# Design review of a nanobody against a Propionibacteriaceae glutaredoxin

The starting design was a nanobody (VHH) modelled across a strand and the neighbouring helices of a glutaredoxin from Propionibacteriaceae.

Target sequence: MDMTHHPPTTAETNVSGLPGVTLLVTTGCQYCEDARSELSARSSRAELDLDIVSVGSAYGKALQAAHRPAMFPLVLIDGKRFSVGRLPRRKLDRALSKRAVR

Starting nanobody: DVQLVESGGGLVQPGGSLRLSCAASGFTSSRAIMSWFRQAPGKEREFIGAIRWGSEYTYYAVSEKGRFTISRDNSKNTLYLQMNSLRPEDTAVYYCAAHVWDDDTDYLRATEYWGQGTLVTVSS

Predicted structure:
Amino acid sequence: MDMTHHPPTTAETNVSGLPGVTLLVTTGCQYCEDARSELSARSSRAELDLDIVSVGSAYGKALQAAHRPAMFPLVLIDGKRFSVGRLPRRKLDRALSKRAVR
Amino acid sequence: DVQLVESGGGLVQPGGSLRLSCAASGFTSSRAIMSWFRQAPGKEREFIGAIRWGSEYTYYAVSEKGRFTISRDNSKNTLYLQMNSLRPEDTAVYYCAAHVWDDDTDYLRATEYWGQGTLVTVSS
Repeated sequence: MDMTHHPPTTAETNVSGLPGVTLLVTTGCQYCEDARSELSARSSRAELDLDIVSVGSAYGKALQAAHRPAMFPLVLIDGKRFSVGRLPRRKLDRALSKRAVR
Repeated sequence: DVQLVESGGGLVQPGGSLRLSCAASGFTSSRAIMSWFRQAPGKEREFIGAIRWGSEYTYYAVSEKGRFTISRDNSKNTLYLQMNSLRPEDTAVYYCAAHVWDDDTDYLRATEYWGQGTLVTVSS
């Protein structure tokens, strides 16, 4: 297992070099739709790998239980809590830039 | 549709290791997440980790810091859970699950599939 400070922790999870972004969403959530639109656009440009997960699914319930977000959406980058609620685009840009710098 | 078959469970002594397998079939797109869960007697189902399926990218959440490793074999559509340094509290039925959706606009209608589970017993 790689012991460096650069997630993810295995070579297999970093084969593409793209950060893995998980978007946990619920129904009737405008911030979720806004975040999905922005993240999907970035994914289509190969800036990240996007997984969209409903809180209604077993995986979604597991994420909600583990992270206990105060609001939706919950965004994880490489499994680590990044944000809740309105997607902070400037913070996201900085986070993605750090991965590009190695 | 999607079929998931777990294997590799059994009886193991504390400190031992096991590798679980989940053979998956029926996936036709990159819009799936495969996960490992476990459920110990009298406890709620617990998430272990997941991967994004249908691409080279593997997303991985680790609840057991360094003892458990999730991997896959792309050629066999098989997800693995390597469990090391096992403890009695790891005793549980281990499940493979899949969250499958068709596109970004219909993600709330994703279908969940579950395997039958495989029992892991860690006992002296």

All structures and rankings here were computed, and none reflects a measured affinity. Numbering runs sequentially along each chain and follows no antibody scheme. Residues belong to the binder unless marked as the target's.

I33 in CDR1 lay against target D51 and Y59. R52 in CDR2 formed a salt bridge with the same aspartate, and W101 in CDR3 rested against it. F37, F47, A50, E112 and W114 covered the helical patch around target A58, Y59 and A62, while Y107 and L108 reached the surface around target V25. Each variant was made from the incumbent, the best design up to that point, and compared with it.

1. I33D, in CDR1, ranked far lower than the starting design. The isoleucine had touched target D51 and Y59, and with aspartate the nanobody could not be placed reliably. A likely reason is that the replacement set one carboxylate beside another while removing nonpolar cover from the tyrosine ring.

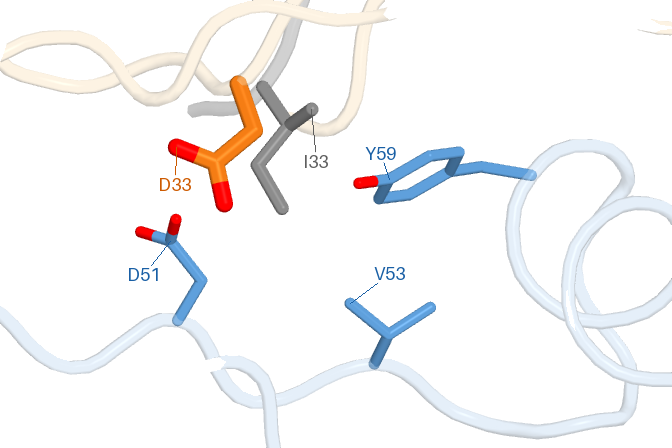
I33D is overlaid on the earlier pose near target D51, V53 and Y59, with the old side chain gray, the new one orange and target residues blue. Each close-up shows one of several predicted models, with close polar atoms joined by dashes; some don't hold up in repeat predictions, and the text doesn't count them.

2. R52F, in CDR2, was inferior by the score. Arginine had paired with target D51, whereas the variant had no dependable placement. Phenylalanine offers bulk without charge or hydrogen bonds, which probably suited this acidic stretch of strand poorly.

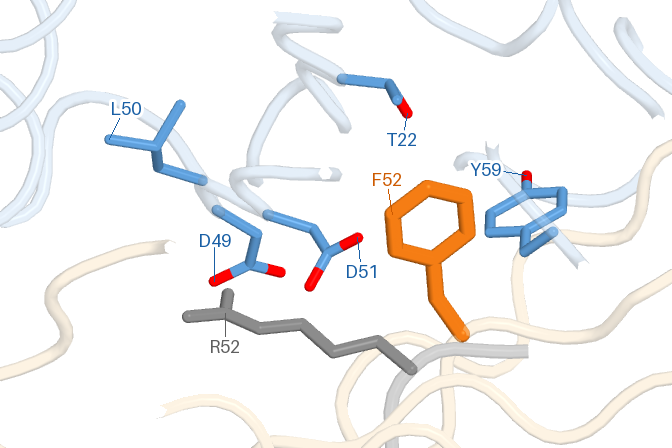
R52F is shown with target T22, D49, L50, D51 and Y59.

3. With T58L in CDR2 and E112T in CDR3, the modelled interface deteriorated. T58 had only grazed target E12, but E112 had lain against target S57 and A58 and hydrogen-bonded to the latter's backbone. Shortening the glutamate is the more plausible cause, although the replacements came together and the resulting pose was uncertain.

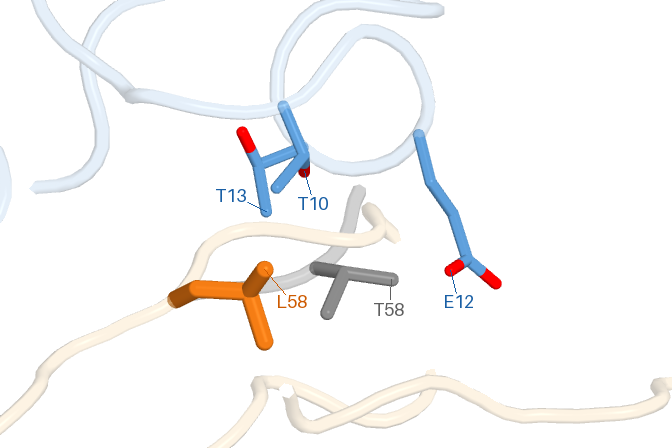
T58L is overlaid on the earlier pose beside target T10, E12 and T13.

4. I33T ranked far higher and became the incumbent. Threonine kept the contact with target Y59 and hydrogen-bonded to target D51, which isoleucine had merely leaned on. Its methyl and hydroxyl groups appear well matched to a position between a ring and a carboxylate. Elsewhere, S55 gained a hydrogen bond to target D49, and Y57 met target N14.

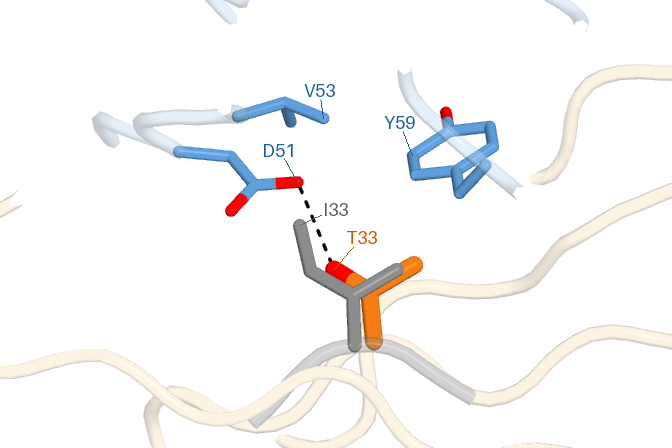
I33T is shown with target D51, V53 and Y59.

5. T33V, S55D and W101D, one in each CDR, were together predicted to diminish binding greatly. The nanobody adopted a different pose. V33 lost the bond to target D51 and sat against target A58, Y59 and A62, while D55 gave up target N14 and D49. W101 had covered target L50 to I52, but D101 bonded to the backbone of target A58. Repulsion from the acidic strand may have driven the move, though no single replacement can be blamed.

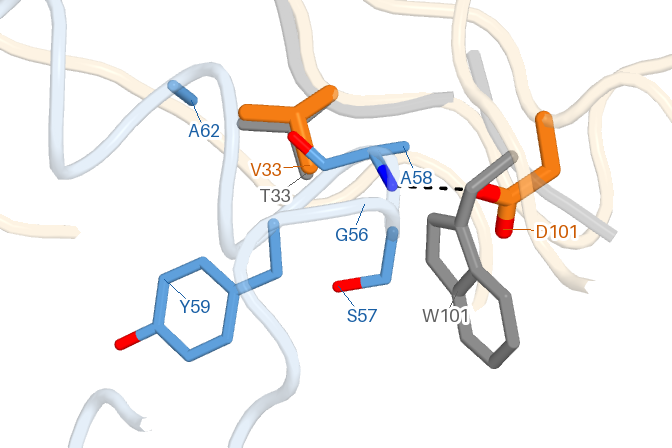
W101D and T33V are shown near target A58, Y59 and A62, with the old binder overlaid on the new pose.

6. The CDR3 pair W101D and Y107R ranked lower. In a shifted pose, D101 bonded to the backbone of target I52 but sat close to target D51. R107 still touched target R36 and I52, without the tyrosine's bond to target E33. Each replacement put a charge beside a like charge, and either could have contributed. R52 also lost its hold on target G20, V21 and T22.

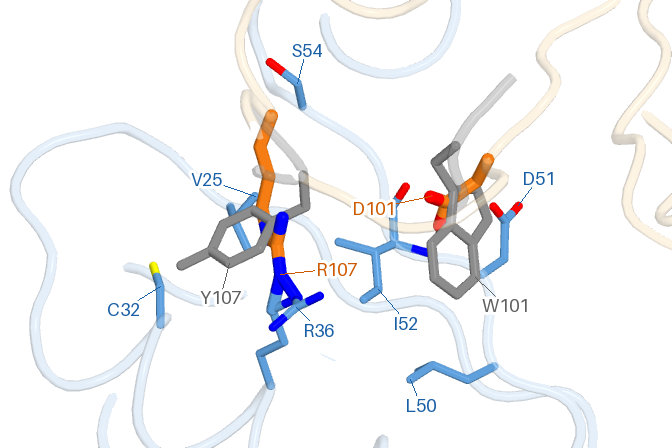
Y107R and W101D are shown with target V25, R36, L50, D51 and I52.

7. W101P alone was inferior by the score. Tryptophan had spanned target L50, D51 and I52 and hydrogen-bonded to the aspartate, whereas proline made no lasting contact. R52 and Y57 lost contacts too. The broad indole probably helped seat the binder on the strand, although proline may also have distorted the loop.

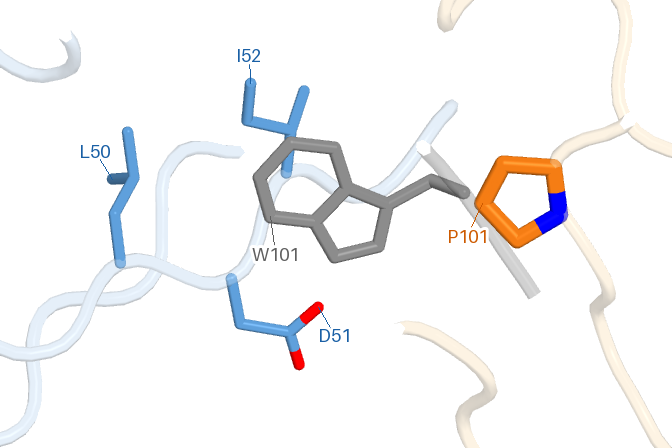
W101P is shown with target L50, D51 and I52.

8. Combining S29I, H99R and Y107S made the modelled interface deteriorate sharply. S29 in CDR1 had made no steady contact. In CDR3, H99 had bonded to the backbone of target I52 and touched target V53, and Y107 had engaged target V25, E33, R36 and I52. No reliable pose emerged, so the effects of disturbing these two sites could not be separated.

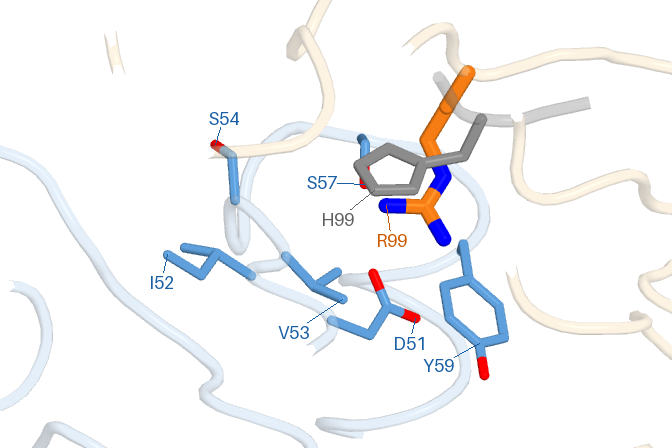
H99R is shown with target D51, I52, V53 and Y59.

9. W53R and E56G, both in CDR2, were predicted to boost binding and were carried forward. W53 had lacked a steady partner, whereas R53 formed a salt bridge with target D49 and lay against target D51. Position 56 remained peripheral. Y57 moved from target N14 onto target H6, P7 and P8, and S55 released target D49. A more positive loop plausibly suited the acidic strand, and glycine may have eased the rearrangement.

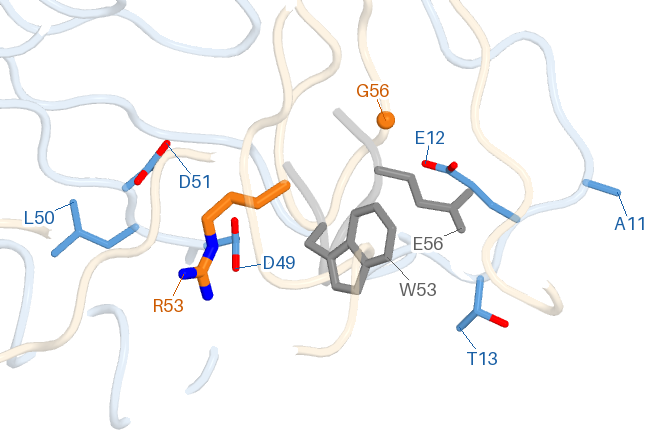
W53R and E56G are shown with target A11, E12, D49 and D51.

10. The variant with W101M and E112I ranked far lower. Methionine kept contact with target D51 and I52 but lost target L50. Isoleucine touched only target S57, giving up the glutamate's hydrogen bonds to the backbone of target A58 and Y59. Backbone amides at the start of a helix commonly favor a carboxylate, so that loss may have mattered alongside the reduced cover of the strand.

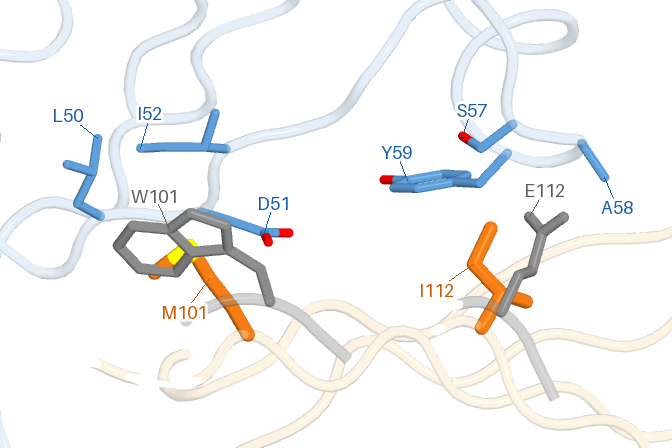
W101M and E112I are shown with target L50 to I52 and S57 to Y59.

11. R52P was predicted to diminish binding. In the incumbent, arginine touched target G20, hydrogen-bonded to target T22 and the backbones of target V21 and D49, and formed a salt bridge with that aspartate. Proline only rested against target D51, and the neighbouring R53 salt bridge also disappeared. Loss of this polar network is the likely explanation.

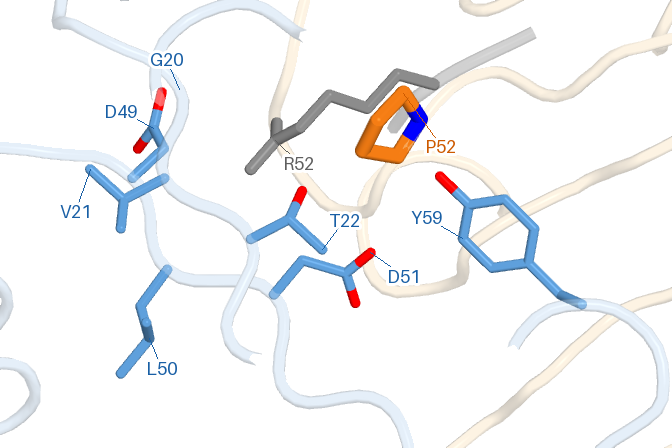
R52P is shown with target G20, V21, T22, D49 and D51.

12. R52K was far inferior by the score. Lysine kept a bond to target T22 but paired with target D51 in place of D49 and made neither backbone bond. R53 lost its salt bridge, and H99 its bond to target D51. Positive charge alone thus seemed insufficient, probably because arginine's guanidinium can donate hydrogen bonds across a wider span. The contacts did not explain why lysine cost more than proline.

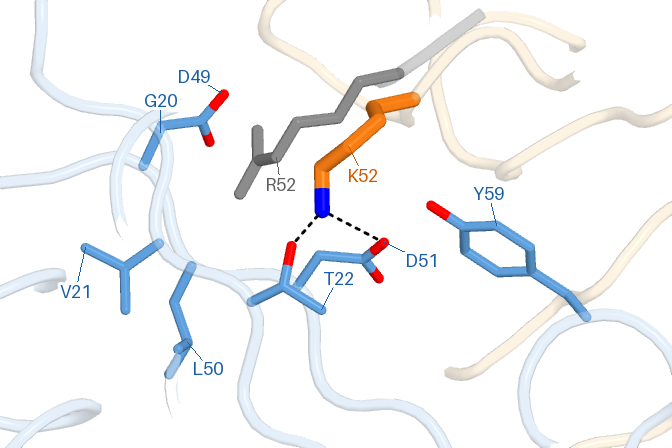
R52K is shown with target G20, V21, T22, D49 and D51.

13. With R53W and H99W, the modelled interface deteriorated greatly. Restoring tryptophan at 53 removed the salt bridge to target D49. W99 kept the backbone bond to target I52 but lost the bond to target D51 and exchanged target V53 for S54 and S57. The pose shifted, and Y57 left target H6 to P8. Lost charge and added bulk may both have played a part.

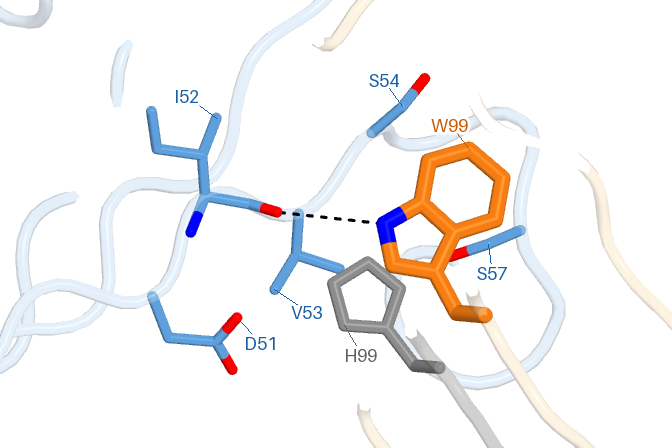
H99W is shown with target D51, I52, V53, S54 and S57.

14. G54V with Y107W ranked about level with the incumbent, which was retained. V54 found no steady partner. W107 stayed on target V25, E33 and R36, traded target I52 for C32 and lacked the tyrosine's hydrogen bond. R53 lost its contacts, but new bonds from S55 to target D49 and from W101 to target D51 may have compensated.

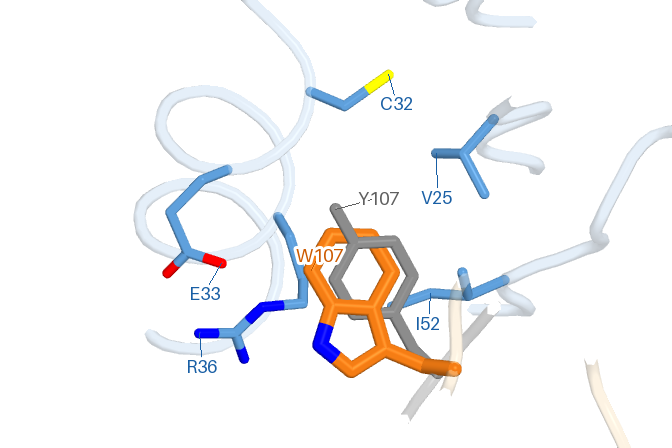
Y107W is shown with target V25, C32, E33, R36 and I52.

15. S35L, Y57S and Y107S were together superior by the score, giving a new incumbent. L35 in CDR1 packed against target Y59, which serine had scarcely reached. The two new serines largely withdrew from the tyrosines' sites, position 57 from target H5 to P8 and D78, and position 107 from the surface around target R36. L108 meanwhile gained target C32, E33 and R36. Better packing by the two leucines may have outweighed the lost rings, but no replacement was tested alone.

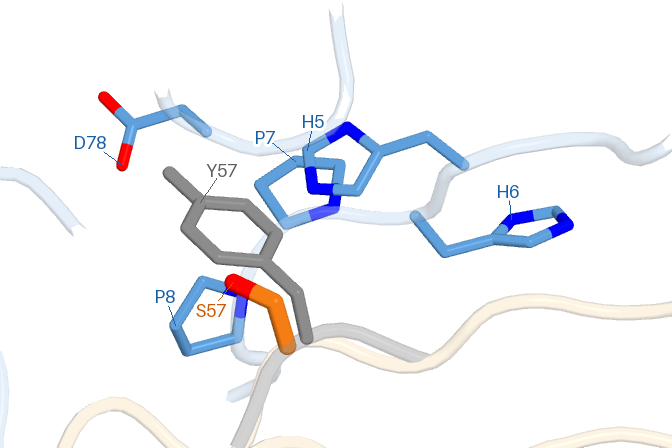
Y57S is shown with target H5, H6, P7, P8 and D78.

16. L35S, S57Y and W101P ranked lower as a set. Y57 recovered its contacts with target H5 to P8 and D78, but S35 only brushed target Y59, and P101 lost target L50 and I52. L108 also slipped off target V25 and C32. The result agreed with the earlier cost of W101P alone, though removing the leucine may have contributed.

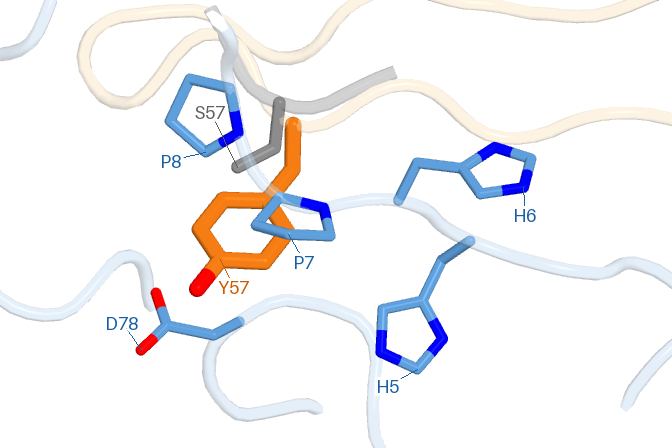
S57Y is shown with target H5, H6, P7, P8 and D78.

17. The CDR2 replacements R53G and S55N were predicted to diminish binding. Glycine gave up the salt bridge to target D49 and the packing against target D51. Asparagine, like the serine before it, made only glancing contacts around target P8 and N14. The missing arginine is the likelier cause, although this pair did not isolate it.

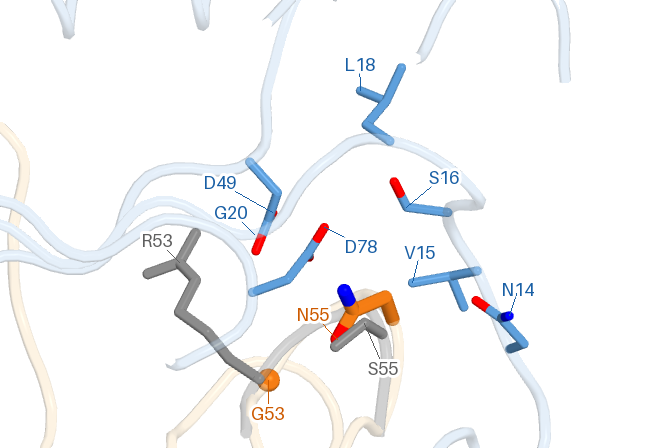
S55N and R53G are shown with target N14, S16, L18, G20, D49 and D78.

18. S57K in CDR2 and D106M in CDR3 left the ranking essentially unchanged and were not kept. Lysine reached target D78, while methionine forfeited the aspartate's salt bridge with target R36. F47 and A61 lost touch with target M1. The gain and losses may have cancelled, or these contacts may have counted for little.

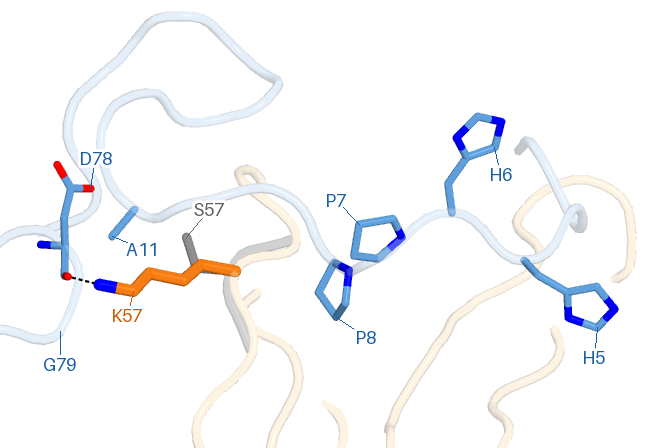
S57K is shown with target H5 to P8, D78 and G79.

19. R52F, now made in the later incumbent, ranked far lower. The ring lay against target D78 and G79, abandoning the arginine's network with target G20, V21, T22 and D49. T58 lost its backbone bond to target H6, and L108 lost target C32 and E33. These wider losses suggest that R52 helped position the whole nanobody.

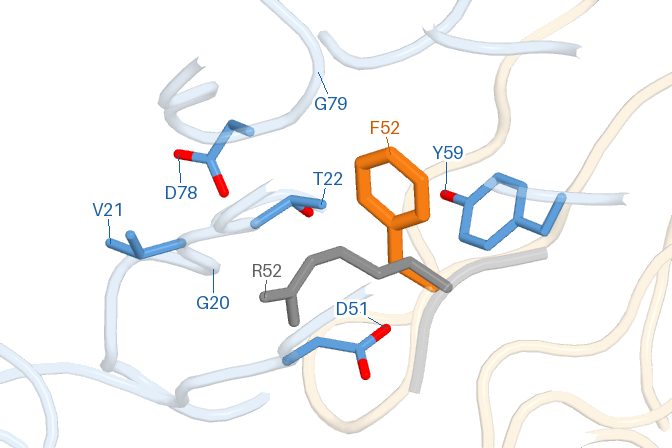
R52F is shown with target G20, V21, T22, D78 and G79.

The best design overall was variant 15, which carried I33T, S35L, W53R, E56G, Y57S and Y107S. It ranked far higher than the start, and its interface was predicted with confidence.

Final nanobody: DVQLVESGGGLVQPGGSLRLSCAASGFTSSRATMLWFRQAPGKEREFIGAIRRGSGSTYYAVSEKGRFTISRDNSKNTLYLQMNSLRPEDTAVYYCAAHVWDDDTDSLRATEYWGQGTLVTVSS

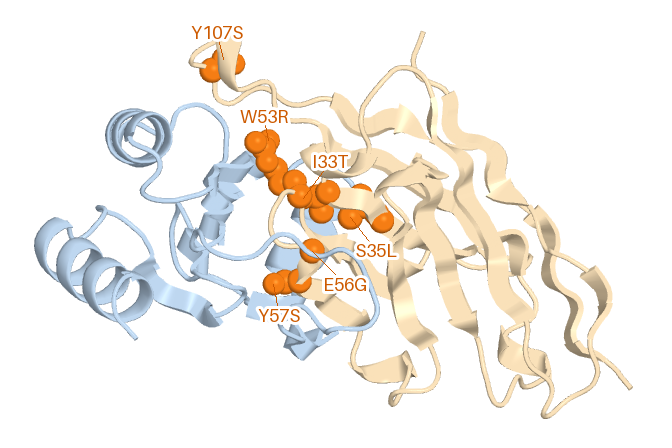
The final complex is shown with the target pale blue, the binder pale orange and the side chains that differ from the start as orange spheres.

The predictions favor a binder that meets the acidic strand at target D49 and D51 with well-placed hydrogen-bond donors. Single replacements gave the clearest support for threonine at 33 and arginine at 52, and favored tryptophan over proline at 101, where the indole covered target L50 and I52. Arginine at 53 and histidine at 99 completed this patch, with support only from combined replacements.

Around target A58 and Y59, the models favor nonpolar cover from L35, F37, F47, A50 and W114, with E112 accepting backbone hydrogen bonds, though only positions 35 and 112 were varied. Near target E33 and R36, a ring at 107 appeared dispensable when L108 covered the surface. T58, Y60 and V62 paired through their backbones with the target's N-terminal segment, a feature that was not tested separately.

The predictions argue against acidic side chains facing target D49 and D51, against lysine, phenylalanine or proline at 52, and against proline at 101. Less directly, they disfavor a positive charge beside target R36, bulkier residues at 99, and giving up the arginine at 53 or the glutamate at 112.